Scientist: The binder covers a mostly helical surface of a bacterial HTH arsR-type domain-containing protein, where an aromatic side chain lies among charged and polar ones.

The target sequence is MKNPARAAALFHALADQTRLDILDELRGGECCVCELTDHLQAGQSRLSFHLKVLKDAGVIVDRRDGRWMYYSLNTDVIEELSGLVESFRLQKRSRRAASCG

The starting minibinder is GLGPKDYFTKEELEKEKKDYLIAVEEYAGKEGKEYVKALFDKLLEAAKDGKLPKKEALEIVEEFVEKNKGKVGEDLAEVLEFMKEQAEKAAQ

Co-folded model of the target and the binder:
Amino acid sequence: MKNPARAAALFHALADQTRLDILDELRGGECCVCELTDHLQAGQSRLSFHLKVLKDAGVIVDRRDGRWMYYSLNTDVIEELSGLVESFRLQKRSRRAASCG
Amino acid sequence: GLGPKDYFTKEELEKEKKDYLIAVEEYAGKEGKEYVKALFDKLLEAAKDGKLPKKEALEIVEEFVEKNKGKVGEDLAEVLEFMKEQAEKAAQ
Repeated sequence: MKNPARAAALFHALADQTRLDILDELRGGECCVCELTDHLQAGQSRLSFHLKVLKDAGVIVDRRDGRWMYYSLNTDVIEELSGLVESFRLQKRSRRAASCG
Repeated sequence: GLGPKDYFTKEELEKEKKDYLIAVEEYAGKEGKEYVKALFDKLLEAAKDGKLPKKEALEIVEEFVEKNKGKVGEDLAEVLEFMKEQAEKAAQ
């Protein structure tokens, strides 16, 4: 693993049901906080905090359009996360010592 | 942002309290919940006549965050700092 501290920070940002729900909503395109409150049936201040956590970790990006902030998935970081998870996949059957002693 | 209203109502503060208590317990655990509850106790006491000026709310949040700086874990500190930032935006 190239940078385990960064990997841990990324997974820590994902380790929440509300934040995973936000990411799932953002798969359909960018959203503002108002759209997320409607879709997730959650309070705006609670969601705004979780959005900040995701943004600070780099998992999402924001874009200002007038007085509204829109959030979307950071595709580079999503690909990075996919690669991190893939790195734990067994590639081919390999021979290993069976004892744990 | 909000319009030209310069205060929070007690009802708005109770709604914010509910949201932040959920968020802080999720993010910083039950100990963090007690700190956020204490902060809202101060805000609600200041709003006992029904309204709390946004600038006064900001002063209360700023004082609370400074008083607890260095005494709380990083996760709770992050929630408190976020609450201060939101109070700053509301008071502008």

How do they meet?

Colleague: Binder helix 1 runs past target Ser45, Arg46 and His50, helix 4 passes target Lys52 and Asp56, and both touch target Phe49. All structures and binding effects here are computed estimates, untested by experiment.

Scientist: What does E78Q+V79I+F82K do to the binder?

Colleague: Glu78 sits near the like-charged target Asp56, Val79 touches target Phe49, and Phe82 lies against target Ser48, Phe49 and Lys52. The mutant is predicted to weaken binding sharply and has no reliable placement. Trading a ring for a positive charge beside Lys52 may contribute. We keep the starting sequence.

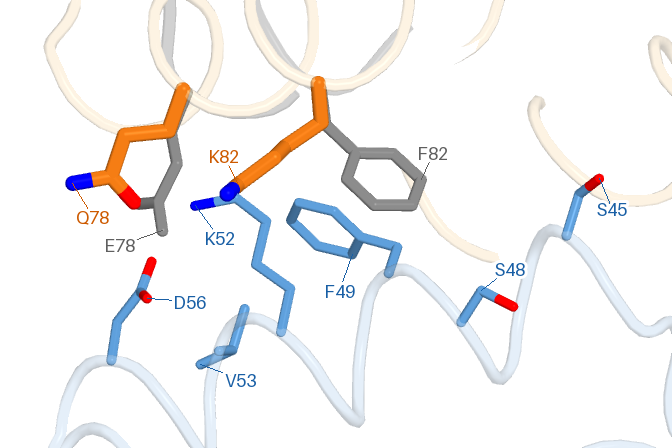
F82K and E78Q overlaid on the earlier pose near target Phe49, Lys52 and Asp56, with old side chains gray, new ones orange and target residues blue. These views use one predicted model apiece and draw its polar contacts as dashes; the discussion ignores those that don't recur across predictions.

Scientist: And Y7F+A46K+V79F?

Colleague: Of these binder residues, only Val79 steadily touches the target, at Phe49. The combination is predicted to strengthen binding and becomes the parent sequence. Phe79 keeps that contact, while positions 7 and 46 still make none. A larger ring may cover Phe49 better, though no mutation is isolated.

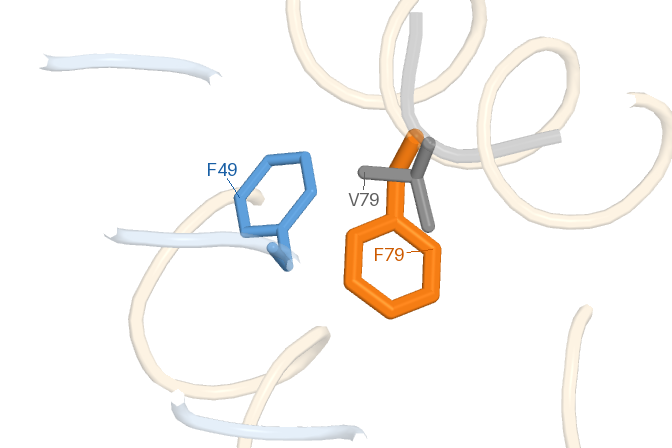
V79F beside target Phe49.

Scientist: What about D19Q+E78Y?

Colleague: Binder Asp19 hydrogen-bonds to the target backbone from Gln44 to Arg46, and Glu78 still faces Asp56. This pair is predicted to strengthen binding, so both carry forward. Gln19 bonds to the target's Gly43 backbone. Tyr78 contacts Phe49, Lys52 and Val53 and hydrogen-bonds to Asp56, plausibly replacing repulsion with attraction. Binder Glu85 also gains a salt bridge to Lys52.

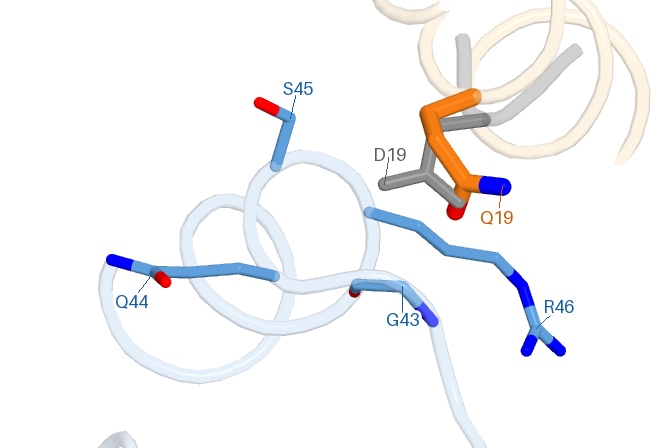
D19Q beside target Gly43, Gln44, Ser45 and Arg46.

Scientist: Binder Tyr20 rests against target Ser45. How does Y20F compare?

Colleague: Predicted binding is essentially unchanged, and Tyr20 stays. Phe20 only grazes Ser45, suggesting the hydroxyl matters little.

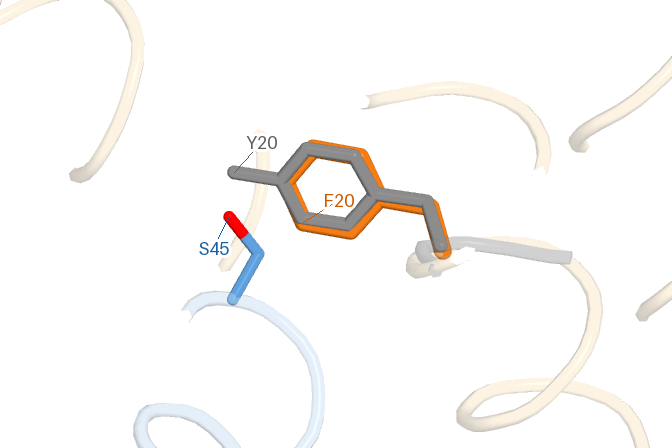
Y20F beside target Ser45.

Scientist: E85F replaces the binder's salt-bridge partner for target Lys52. What follows?

Colleague: It is predicted to weaken binding. Phe85 finds no lasting contact, and binder Tyr78 loses touch with Lys52. The charge pair seems worth having, and Glu85 remains.

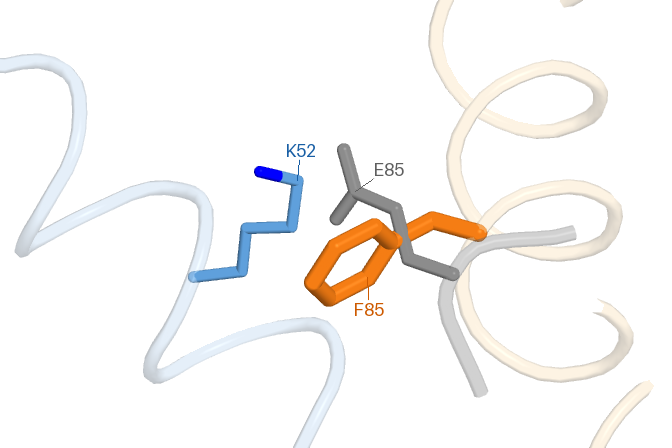
E85F beside target Lys52.

Scientist: What happens with E26M+F79M?

Colleague: Binder Glu26 forms a salt bridge with target Arg46 and a hydrogen bond with His50, while Phe79 touches Phe49. The mutant is predicted to weaken binding greatly and is dropped. Met79 still reaches Phe49, but Met26 merely brushes target Asp16. Losing the carboxylate's partners is a likely cost, though the missing ring could matter too.

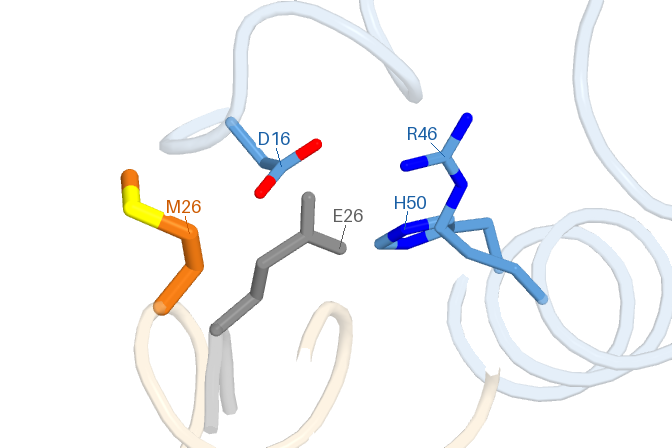
E26M near target Asp16, Arg46 and His50.

Scientist: And F82Y, at the binder ring lying against target Ser48, Phe49 and Lys52?

Colleague: The added hydroxyl is predicted to strengthen binding, and Tyr82 joins the parent sequence. It retains Phe49 and Lys52 and hydrogen-bonds to the Phe49 backbone. On helix 1, Ala23, Glu26 and Tyr27 gain contacts with target Phe49, Thr18 and Arg19, respectively, so the whole binder may sit better.

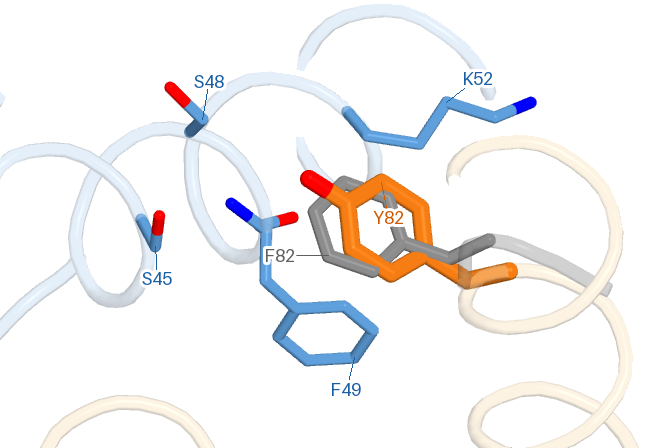
F82Y among target Ser45, Ser48, Phe49 and Lys52.

Scientist: How does I22E+Y82H fare?

Colleague: Binder Ile22 leans on target Arg46, and Tyr82 has that backbone bond. Together these mutations are predicted to weaken binding, so neither stays. Glu22 hardly meets Arg46 despite its opposite charge, and His82 keeps its packing but lacks the bond. Either loss could be responsible.

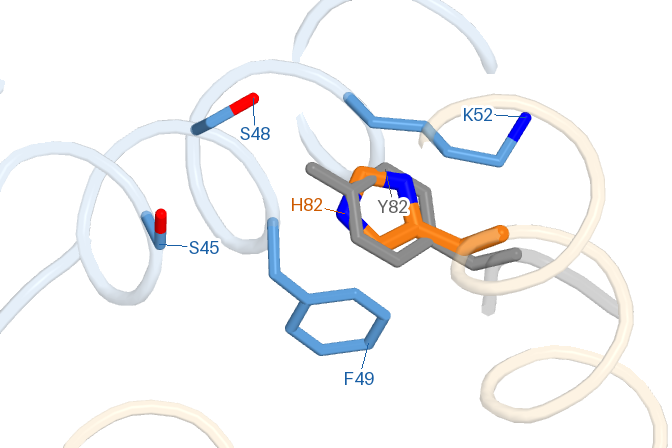
Y82H among target Ser45, Ser48, Phe49 and Lys52.

Scientist: What about E16Q+I22L+E26Q?

Colleague: Binder Glu16 hydrogen-bonds to target Ser45, Ile22 touches Arg46, and Glu26 engages Thr18, Arg46 and His50. These modest substitutions are predicted to weaken binding severely, leaving the pose uncertain, and are discarded. Neutral glutamine cannot form the Arg46 salt bridge, which may be part of the reason.

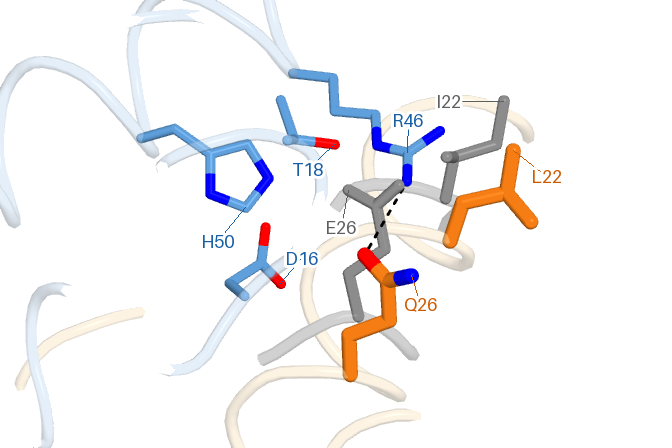
E26Q and I22L near target Asp16, Thr18, Arg46 and His50.

Scientist: And A23L+Y78L?

Colleague: Binder Ala23 nestles against target Arg46 and Phe49, while Tyr78 touches Phe49 and Val53 and bonds to Asp56. The mutant is predicted to weaken binding markedly, with no dependable pose, so the parent sequence stands. Leucine may crowd position 23, and at 78 it cannot supply the hydrogen bond.

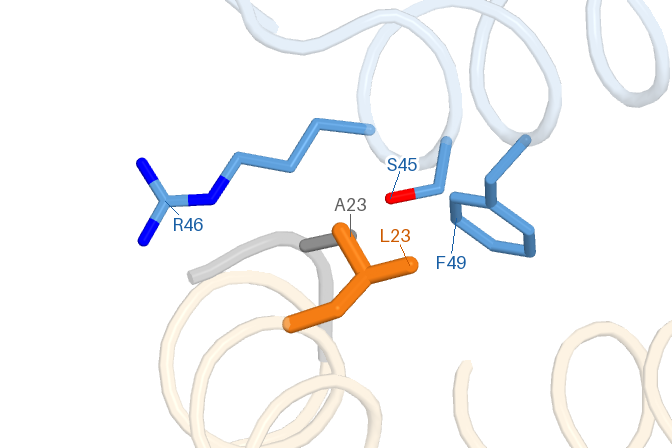
A23L beside target Ser45, Arg46 and Phe49.

Scientist: E16L+E26D+Y82I changes binder residues that bond to target Ser45, the Arg46 region and the Phe49 backbone. What is the result?

Colleague: It is predicted to weaken binding greatly and is set aside. No convincing complex emerges. Both hydrophobic replacements lack hydrogen-bonding side chains, and aspartate has less reach, so the causes cannot be separated.

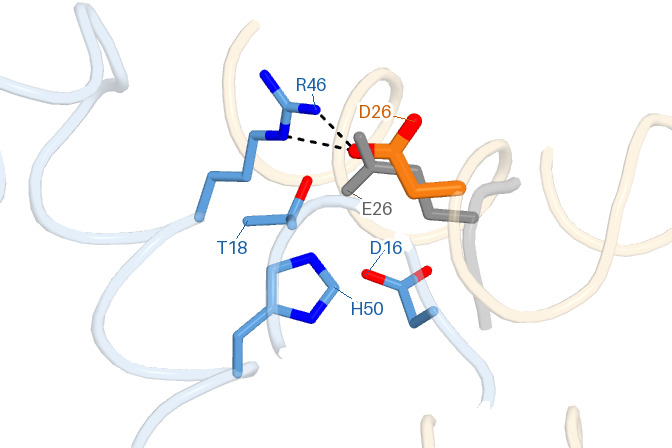
E26D near target Asp16, Thr18, Arg46 and His50.

Scientist: What about E26D+E45K+D75V?

Colleague: Besides Glu26, with its Thr18, Arg46 and His50 partners, this changes binder Glu45, which has no steady contact, and Asp75, which hydrogen-bonds to target His12. It too is predicted to weaken binding sharply and is dropped, its placement unresolved. Charge alone may not suffice at 26, but losing the His12 bond could also explain this.

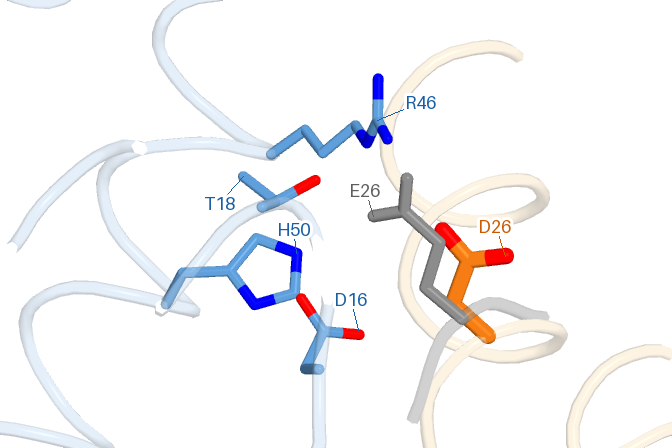
E26D with target Asp16, Thr18, Arg46 and His50.

Scientist: How does E85L do in place of the glutamate paired with target Lys52?

Colleague: Leucine is predicted to weaken binding, so Glu85 stays. Leu85 scarcely reaches Lys52, and several helix 1 contacts disappear. As with phenylalanine, a hydrophobic group apparently cannot replace the charge pair.

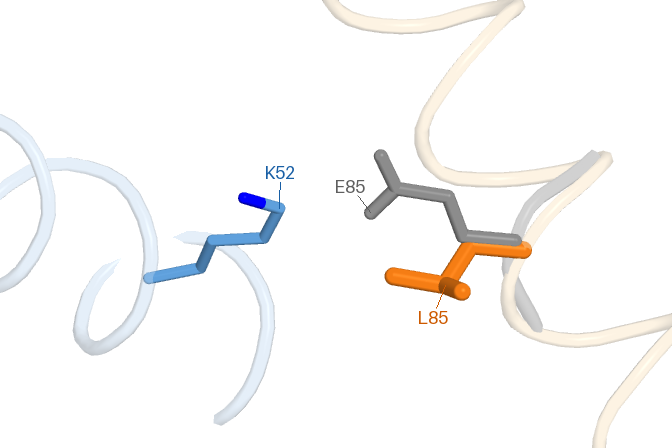
E85L beside target Lys52.

Scientist: And Q19Y+E26S?

Colleague: Binder Gln19 bonds to the target's Gly43 backbone and touches Ser45 and Arg46, and Glu26 holds Thr18, Arg46 and His50. The pair is predicted to weaken binding substantially and is not kept. Without a trustworthy pose, I can only suggest that tyrosine is too bulky or that short, neutral serine misses those partners.

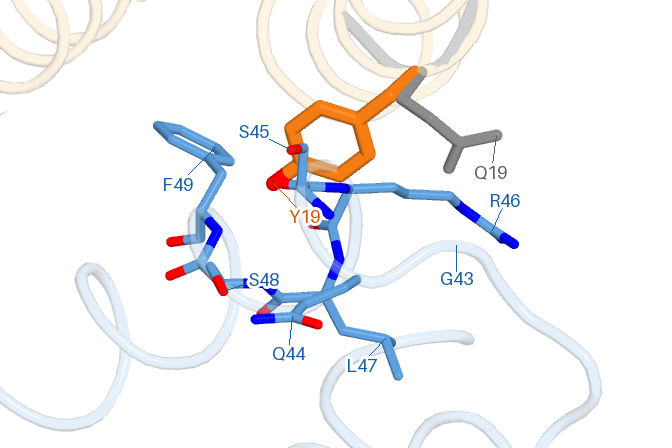
Q19Y overlaid on the earlier pose beside target Gly43 through Phe49.

Scientist: What does Q19D+Y78L+Y82F do?

Colleague: Those binder residues currently hydrogen-bond to target Gly43, Asp56 and Phe49, respectively. The mutant is predicted to weaken binding greatly, leaving the parent sequence in place. Asp19 bonds to the Gln44 backbone instead, Leu78 touches only Phe49, and Phe82 packs without a bond. Losing both hydroxyls probably contributes.

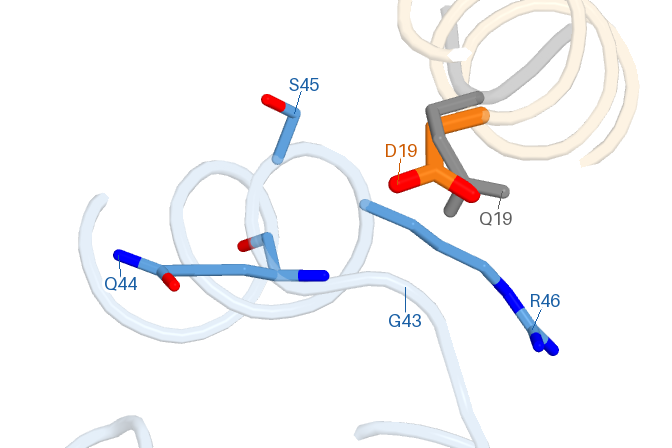
Q19D beside target Gly43, Gln44, Ser45 and Arg46.

Scientist: Binder Phe79 touches target Phe49. What about F79W?

Colleague: This single change is predicted to weaken binding sharply, so Phe79 stays. Trp79 still touches Phe49, but binder Gln19, Ala23 and Glu26 lose contacts with target Arg46, Phe49 and Thr18, respectively. The larger ring may push helix 1 out of position.

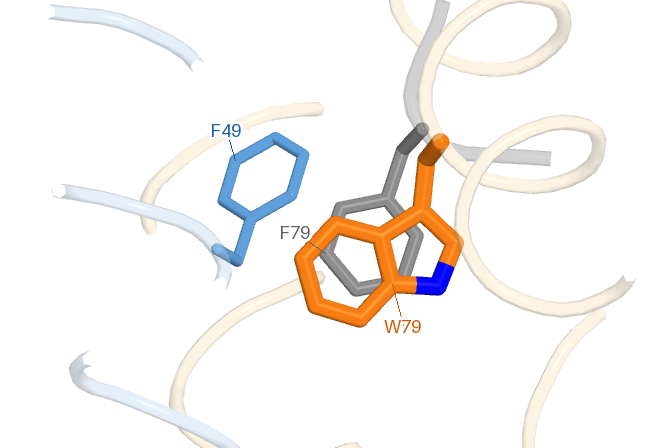
F79W beside target Phe49.

Scientist: And Y78F+E85D?

Colleague: Binder Tyr78 bonds to target Asp56 while touching Phe49 and Val53, and Glu85 pairs with Lys52. Trimming both is predicted to weaken binding, and neither is kept. Phe78 retains only Phe49, and Asp85 has no stable partner, suggesting that the hydroxyl, the glutamate's length or both matter.

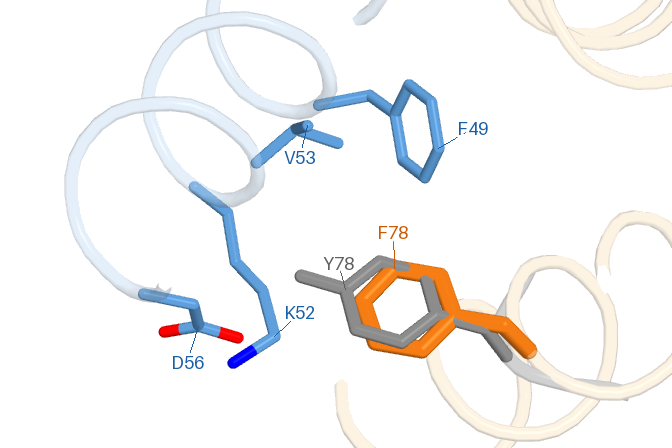
Y78F among target Phe49, Lys52, Val53 and Asp56.

Scientist: Which design comes out best overall?

Colleague: The one carrying Y7F+D19Q+A46K+E78Y+V79F+F82Y. It is predicted to bind far more strongly than the start, with a confidently modelled interface.

Its sequence is GLGPKDFFTKEELEKEKKQYLIAVEEYAGKEGKEYVKALFDKLLEKAKDGKLPKKEALEIVEEFVEKNKGKVGEDLAYFLEYMKEQAEKAAQ

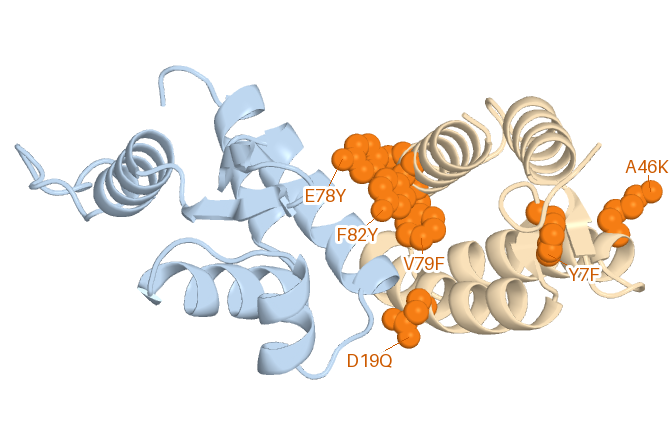
The final complex, with the target pale blue, the binder pale orange and side chains that differ from the start as orange spheres.

Scientist: So what does this target want from a binder?

Colleague: The predictions favor surrounding target Phe49 with binder Tyr27, Tyr78, Phe79, Tyr82 and a small Ala23. The tyrosines at 78 and 82 add hydrogen bonds to target Asp56 and the Phe49 backbone. Around that core, they favor glutamate at 85 for target Lys52, and at 26 for Arg46, Thr18 and His50, although Glu26 is never changed alone. Binder Glu16, Gln19, Ile22 and Asp75 complete the rim against target Ser45, Gly43, Arg46 and His12, respectively.

The clearest things to avoid are tryptophan at 79, hydrophobic residues at 85 and losing the hydroxyl at 82. Combined mutations also argue, less directly, against shortening or neutralizing Glu26, enlarging Ala23 or replacing Tyr78.